The starting design is a 63-residue, three-helix minibinder set against a CENP-V/GFA domain-containing protein from Alphaproteobacteria. All structures and binding outcomes here are computed, and none is a lab measurement.

Target: MLTGSCLCGGVAYEVDAEPAPFVHCHCQTCRKTHGSAFSSVMPVPRAAFRWVRGDELLAAFESSPGKFRRFCTRCGSHIIAERIAQPNVLLRMGCLDTPVAGPARAHIWRSDAASWYDPKEDATPELPEAAASPPPAR

Starting binder: QKLTKKEEMIEYFEELYEEAKNKGKNKLAEFIFYKMIFFDESDNSDEELEELFEEFIEKIKSQ

Co-folded model of the target and the binder:
């Protein structure tokens, strides 16, 4: 069972399936909708996916014909992308509350990658940091 | 309802994926799985994807 939620906690979902292999997508839409170098994407069976909270907070952006990107209208978190006619939904893995083992299996859409991030050349140093934060209050 | 051309491409990859899995071709199945996500996630037009689709299909069938 996988569980996930948006930043404010108003939207939540459950997936009755084991974690699938996942990828990092560098396409322009992923970069712009997340404000990031890539989106981490896990496909899960539509039949196993259900919203458990926050139907009234969900909106969708149709980024191309038949492709819907669903987000929380209160906090802006992007949660899934889907094509209604397809048997999988694509989780935006940043919203997962369930730990999932890595690494990702591939980077995809590298031709669209940001000019400021190349995973092959990432030698960015780690700096000392605080302990892991607790989940956001809901 | 009529599927988009991209949705038809994704369904064809799904068929090949299941076929590769059923034959125990695990590395081929994994390659096809990534191509399914590649096409499903994309907002590129069907025309932009058509050449890539043909290239990937040829690679899959050569294995």
């Amino acid at each position: 069972m996988l569980t996930g939620s948006c930043l404010c906690g108003g939207v939540a979902y459950e997936v009755d399936a084991e974690p699938a292999p996942f990828v990092h997508c560098h396409c322009q839409t992923c970069r712009k909708t997340h404000g990031s170098a890539f989106s981490s994407v896990m496909p899960v069976p539509r039949a196993a996916f259900r919203w458990v909270r926050g139907d009234e907070l969900l909106a969708a952006f149709e980024s191309s014909p038949g492709k819907f990107r669903r987000f929380c209208t209160r906090c802006g978190s992007h949660i899934i992308a889907e094509r209604i006619a397809q048997p999988n939904v694509l989780l935006r893995m940043g919203c997962l509350d369930t730990p999932v083992a890595g690494p990702a299996r591939a980077h995809i859409w590298r031709s669209d990658a940001a000019s400021w991030y190349d995973p092959k050349e990432d030698a960015t140093p780690e700096l000392p940091e605080a302990a892991a934060s607790p989940p956001p209050a809901r | 309802q009529k599927l988009t051309k991209k949705e038809e491409m994704i369904e064809y990859f799904e068929e090949l994926y299941e076929e590769a899995k059923n034959k125990g071709k695990n590395k081929l199945a994994e390659f096809i799985f990534y191509k399914m996500i590649f096409f499903d996630e994309s907002d590129n037009s069907d025309e932009e994807l058509e050449e890539l689709f043909e290239e990937f299909i040829e690679k899959i069938k050569s294995q």

The binder's first helix lies by target Arg83, Gln86 and Pro87. Its second helix lays Phe33, Tyr34, Ile37 and Phe38 across a largely nonpolar surface that includes target Pro21, Val23, Pro43, Ile108 and Trp109. Binder Asp40, Glu41 and Asp43 then meet a basic patch formed by target Lys67, Arg69, Arg83 and Arg92. Each variant is built on, and compared with, the current lead, meaning the best design so far.

## Variant 1: Lys27

Changing lysine 27 to serine has essentially no predicted effect on binding. Neither residue keeps steady contact with the target from this spot in helix 2. Binder Glu41 picks up a salt bridge to target Lys67, without evident benefit, and the starting design remains the lead.

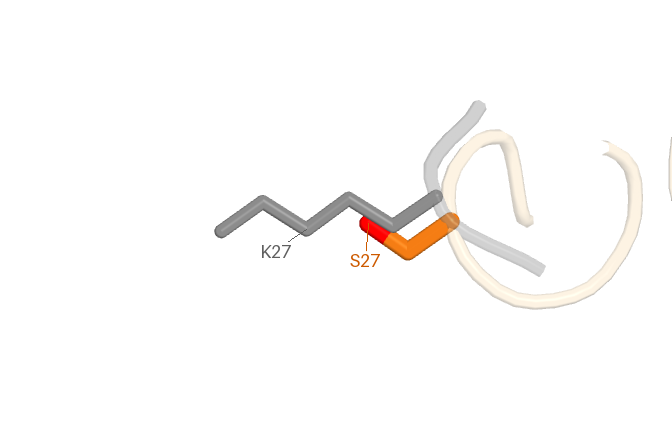
Lysine 27 to serine, with the old side chain gray and the new one orange; target residues, blue in these close-ups, are too distant to appear. These views use one predicted model apiece and draw its polar contacts as dashes; the description keeps to bonds found in a majority of the models.

## Variant 2: Asp43

For aspartate 43 to glutamine, the prediction is a setback. From the loop after helix 2, the aspartate nestles against target Thr29, Ser63 and Ser64, hydrogen bonds to them and forms a salt bridge with Arg69. Glutamine is longer and uncharged, which probably spoils that fit, though the variant cannot be placed reliably enough to check.

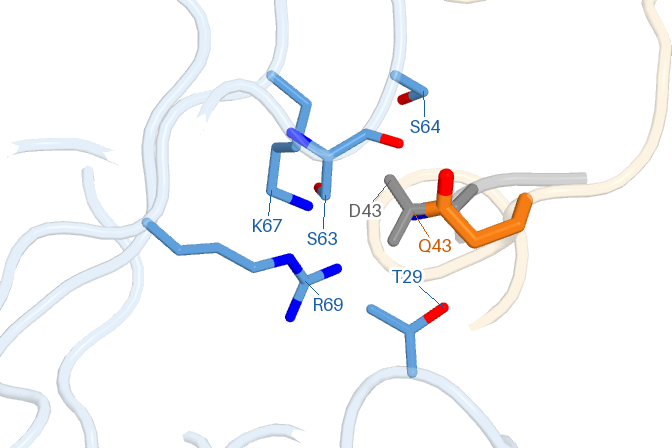
Aspartate 43 to glutamine, with target Thr29, Ser63, Ser64 and Arg69.

## Variant 3: Phe33

The phenylalanine 33 to aspartate variant looks like a weaker binder than the current lead in the model. The ring in helix 2 rests on target Pro21 and Pro43, whereas the variant's binding mode is uncertain. A small, charged group is presumably a poor cover for these nonpolar proline rings.

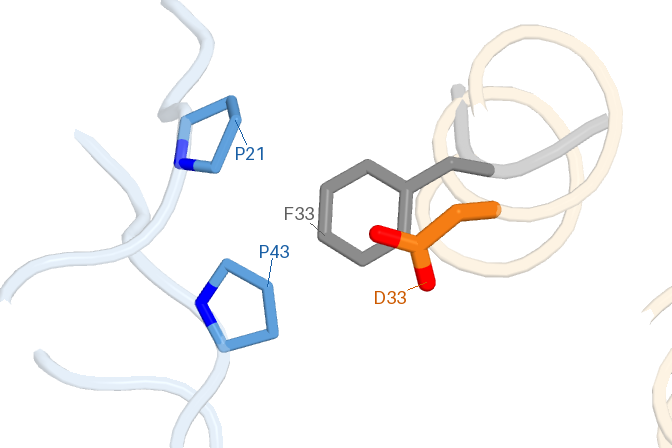
Phenylalanine 33 to aspartate, with target Pro21 and Pro43.

## Variant 4: Glu41

The predicted effect of glutamate 41 to isoleucine is strongly unfavorable. At the end of helix 2, the glutamate lies against target Cys25, Cys30 and Leu90, forms salt bridges with Arg69 and Arg92, and has a backbone hydrogen bond with Arg69. No trustworthy complex emerges with isoleucine, which might suit the nonpolar neighbors but offers the arginines no charge.

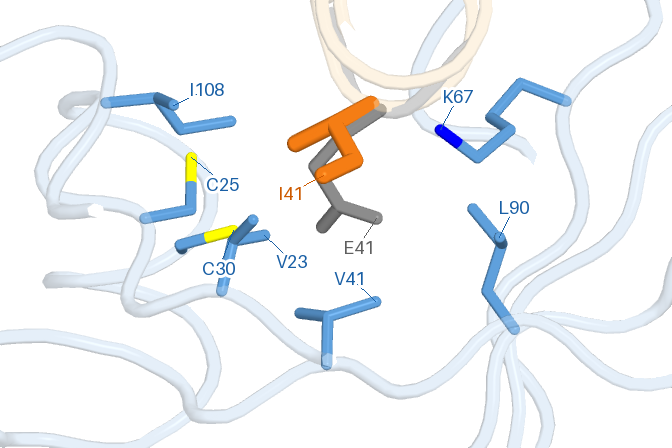
Glutamate 41 to isoleucine, with target Cys25, Cys30, Lys67 and Leu90.

## Variant 5: Glu41

Glutamate 41 to tyrosine amounts to a large predicted setback, with no dependable placement on the target. Tyrosine has a polar tip, but a neutral hydroxyl on a bulky ring is unlikely to replace the carboxylate that pairs with target Arg69 and Arg92.

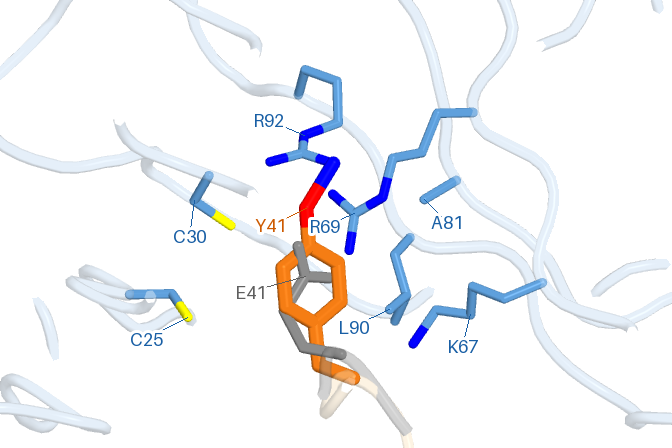
Glutamate 41 to tyrosine, with target Cys25, Cys30, Arg69 and Arg92.

## Variant 6: Phe33

With phenylalanine 33 changed to tyrosine, the design is expected to bind better than the current lead. The ring still covers target Pro21 and Pro43, and the added hydroxyl hydrogen bonds to the Pro21 backbone. Unlike aspartate, tyrosine adds polarity while preserving the nonpolar contact, which likely explains the gain. Tyr33 is carried forward.

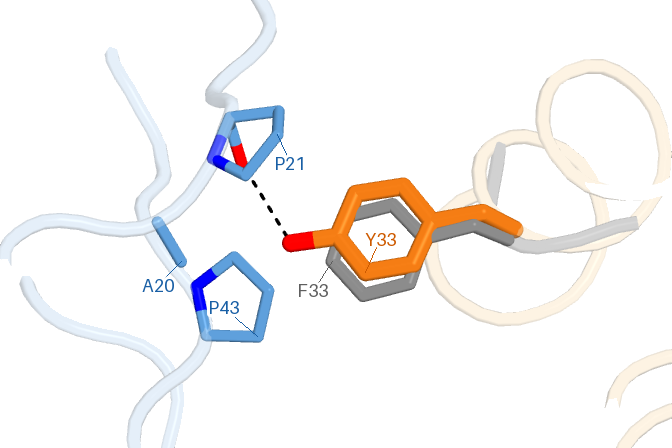
Phenylalanine 33 to tyrosine, with target Ala20, Pro21 and Pro43.

## Variant 7: Lys6

Switching lysine 6 to glutamate is computed to be unfavorable. The lysine in helix 1 puts a positive charge near target Arg83, so charge reversal sounds attractive. However, the glutamate only grazes Arg83, and neighboring binder Glu7 loses its salt bridge to that arginine. The loss may outweigh any relief from repulsion.

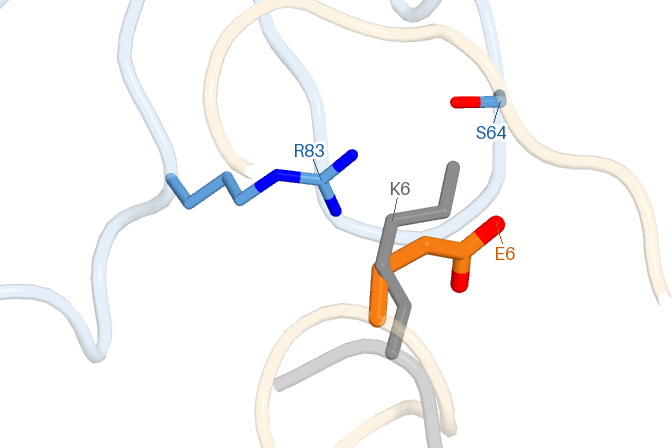
Lysine 6 to glutamate, with target Ser64 and Arg83.

## Variant 8: Phe39

Phenylalanine 39 to methionine comes out as a setback in the prediction. This helix 2 ring only brushes target Arg83, and methionine makes no lasting target contact. So small a change hardly explains the result, although the ring may help support the binder's own fold.

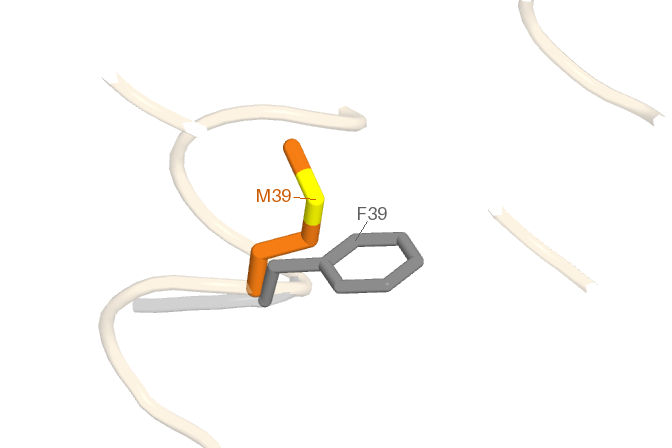
Phenylalanine 39 to methionine, with no target residue near enough to show.

## Variant 9: Asp43

The aspartate 43 to proline variant is modelled as a poorer binder than the current lead, and its position on the target is unresolved. Proline's side chain cannot hydrogen bond to target Thr29, Ser63 or Ser64, or pair with Arg69. It may also restrict the loop's shape.

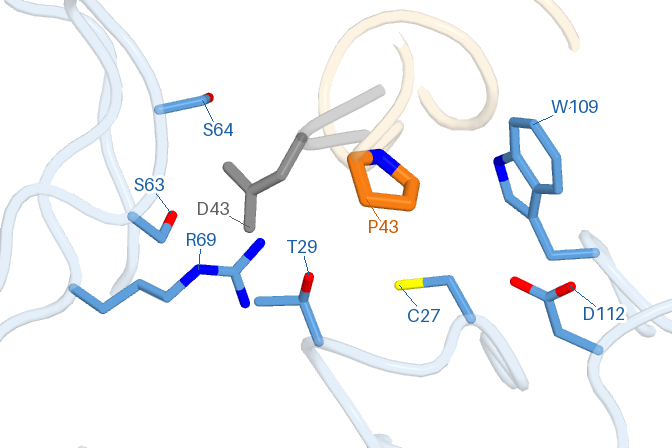
Aspartate 43 to proline, with target Thr29, Ser63, Ser64 and Arg69.

## Variant 10: Lys6

The predicted effect of lysine 6 to threonine is favorable. Threonine settles against target Arg83, where lysine brought a like charge. Since glutamate did worse here, removing the positive charge is apparently not enough, and a short, neutral side chain seems the better fit. Thr6 joins Tyr33 in the lead.

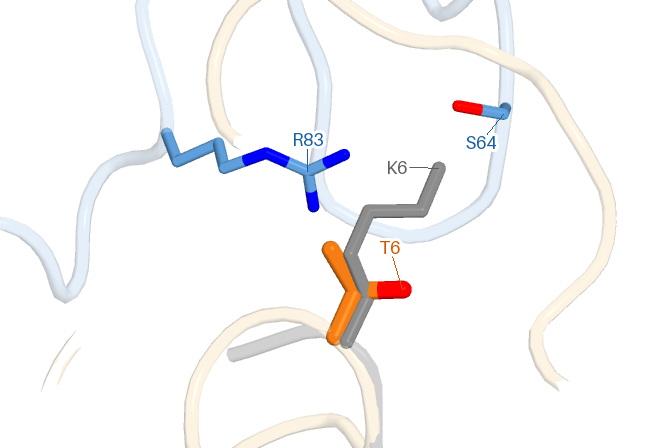
Lysine 6 to threonine, with target Ser64 and Arg83.

## Variant 11: Glu41

Glutamate 41 to tyrosine, now in the design carrying Thr6 and Tyr33, is again a major predicted setback. The complex is once more uncertain, suggesting that gains elsewhere cannot make up for the salt bridges to target Arg69 and Arg92.

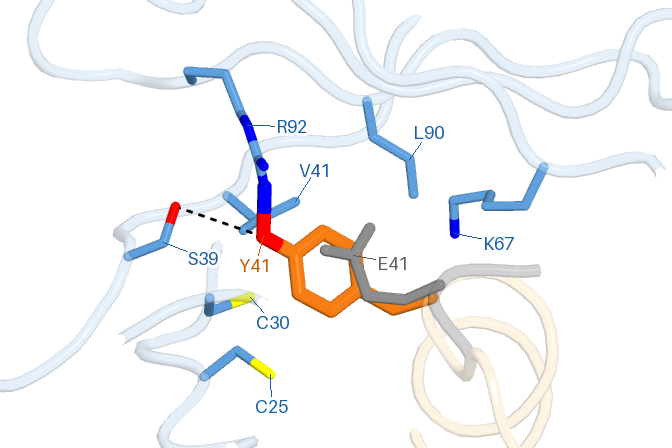
Glutamate 41 to tyrosine, with target Cys25, Cys30, Leu90 and Arg92.

## Variant 12: Glu41

Taking glutamate 41 to tryptophan gives what looks, in the model, like a far weaker binder than the current lead. No credible arrangement is found. The large indole may crowd the site, but the smaller isoleucine also fared badly, so loss of the negative charge is the simplest shared explanation.

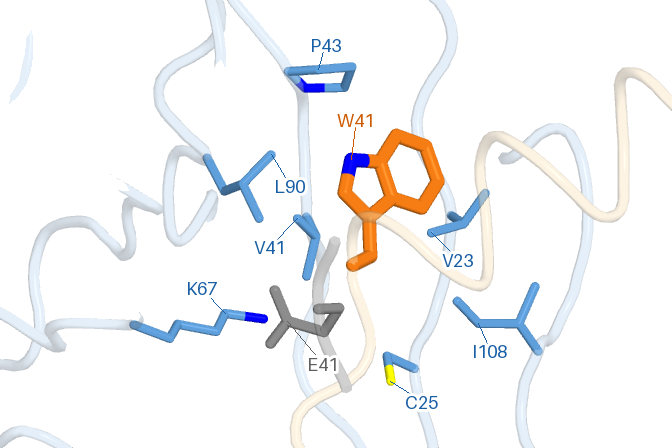
Glutamate 41 to tryptophan, with target Val23, Cys25, Lys67 and Leu90.

## Variant 13: Glu7

Shortening glutamate 7 to aspartate has a favorable computed effect on binding. In helix 1, the glutamate lies against target Arg83 and Gln86 and forms a salt bridge with Arg83. Aspartate keeps that bridge, contacts Ala85 and hydrogen bonds to Gln86.

The surroundings shift too. Binder Gln1 reaches target Ile84, and binder Thr4 hydrogen bonds to Arg83. Binder Asp40 now just rests against that arginine, giving up its salt bridge and backbone hydrogen bond, and binder Ser42 also loses its backbone bond there. The shorter acid plausibly seats helix 1 more snugly against this target loop. Asp7 is carried forward.

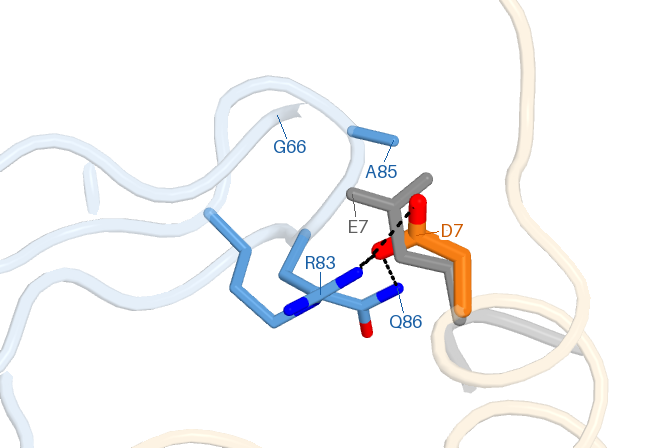
Glutamate 7 to aspartate, with target Arg83, Ala85 and Gln86.

## Variant 14: Ser42

Serine 42 to alanine is predicted to be a neutral change. Both small residues sit against target Trp109 from the binder's loop, so the hydroxyl appears dispensable. Binder Glu41 trades contact with target Cys30 for Val41, and the lead keeps its serine.

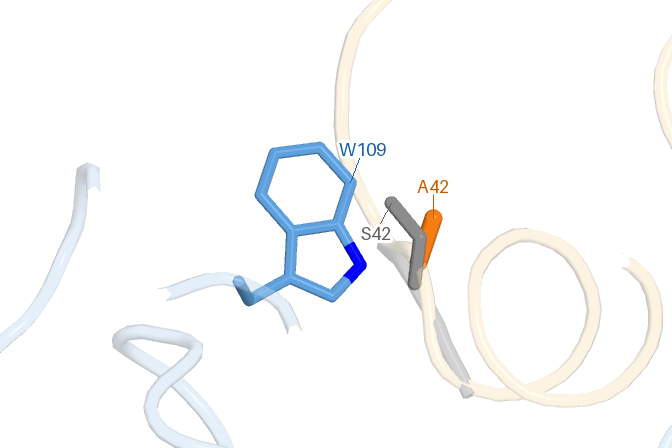
Serine 42 to alanine, with target Trp109.

## Variant 15: Phe38

The phenylalanine 38 to lysine variant looks like a better binder than the current lead in the prediction. The helix 2 phenylalanine touches target Ile108 and Trp109, with a backbone hydrogen bond to Trp109. Lysine loses Ile108 but keeps both interactions with the tryptophan.

The contacts alone do not explain the improvement. Lysine's hydrocarbon stem can lie along an aromatic ring while its charged tip stays in water, which may suit this position. Lys38 enters the lead.

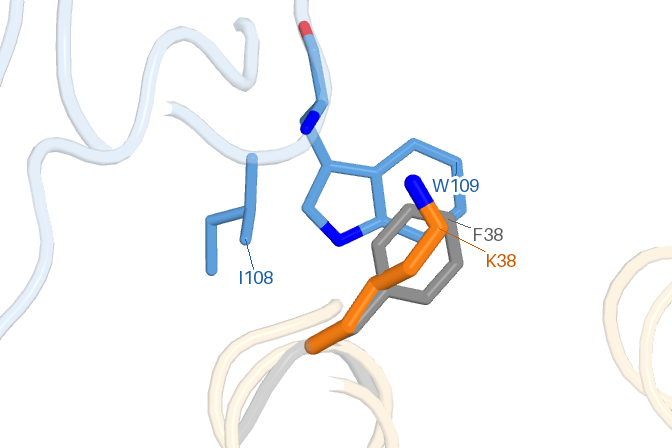
Phenylalanine 38 to lysine, with target Ile108 and Trp109.

## Variant 16: Asp43

The modelled effect of aspartate 43 to phenylalanine is sharply unfavorable. The ring touches target Thr29 and Ser63, but the aspartate's hydrogen bonds and Arg69 salt bridge are gone. Target Arg83 also returns to binder Asp40, losing its bonds to binder Thr4 and Asp7. Nonpolar contact seems a poor exchange for that polar network.

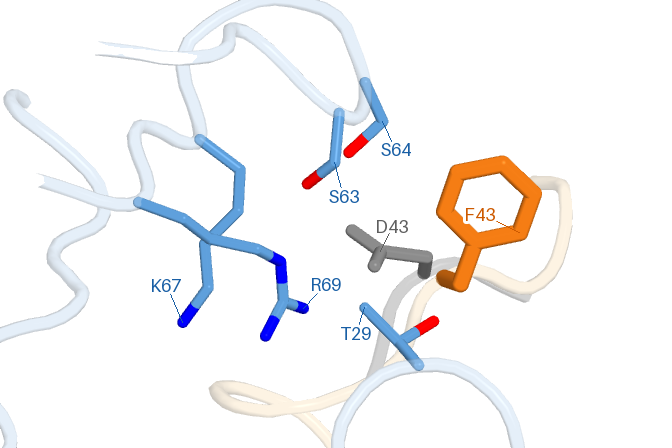
Aspartate 43 to phenylalanine, with target Thr29, Ser63, Ser64 and Arg69.

## Variant 17: Glu11

For glutamate 11 to proline, the predicted result is a large setback. The glutamate only skims target Ala85 and Gln86, and proline stays marginally in touch with Gln86. The likelier problem is helix 1 itself, since proline lacks the amide hydrogen needed for helical bonding. Some new backbone bonds to target Arg83 and Gln86 appear, but binder Asp43 loses its close fit against target Thr29, and binder Leu49 leaves target Trp109.

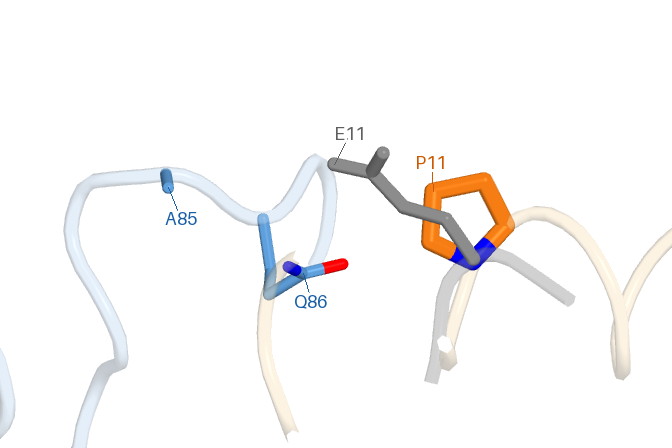
Glutamate 11 to proline, with target Ala85 and Gln86.

## Variant 18: Asp43

The aspartate 43 to tyrosine variant is expected to bind much more weakly than the current lead. Tyrosine lies against target Gln28 and Thr29, and its hydroxyl restores none of the aspartate's polar interactions. Binder Thr4 and Asp7 again lose their bonds to target Arg83. All the replacements tried here lack a compact, charged group, which is probably what this site needs.

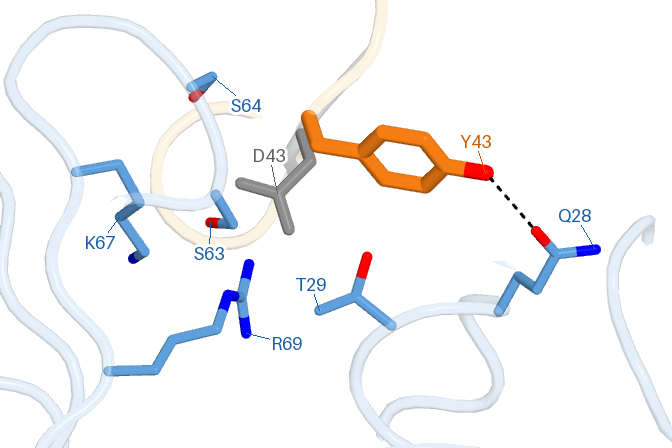
Aspartate 43 to tyrosine, with target Gln28, Thr29, Ser63, Ser64 and Arg69.

## The overall best design

The best design combines lysine 6 to threonine, glutamate 7 to aspartate, phenylalanine 33 to tyrosine and phenylalanine 38 to lysine. Its predicted binding is far better than the starting design's, and its interface is modelled with confidence.

Final binder: QKLTKTDEMIEYFEELYEEAKNKGKNKLAEFIYYKMIKFDESDNSDEELEELFEEFIEKIKSQ

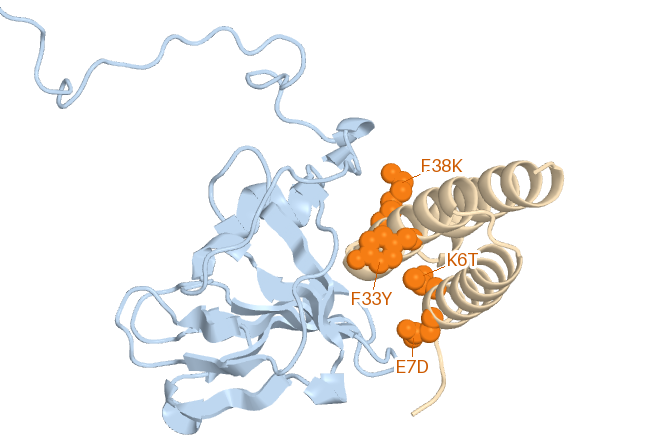
The final complex, with the target pale blue, the binder pale orange and the substituted side chains as orange spheres.

Above all, the predictions favor two acids on the binder: Glu41, paired with target Arg69 and Arg92, and Asp43, held by target Thr29, Ser63, Ser64 and Arg69. Near target Arg83, they prefer a short, neutral residue at binder position 6 and a short acid at position 7.

Along helix 2, they favor an aromatic ring at position 33 over target Pro21 and Pro43, ideally with a hydroxyl to reach the Pro21 backbone. Lysine is preferred to phenylalanine at position 38, beside target Trp109, and either serine or alanine serves at 42. Binder Glu30, Tyr34, Ile37 and Asp40 also contribute contacts throughout, though their substitution is untested.

The predictions argue against neutral replacements at binder positions 41 and 43, especially aromatic ones, and against glutamate at 6 or aspartate at 33. They also disfavor proline at 11 and methionine at 39, even though those positions hardly meet the target.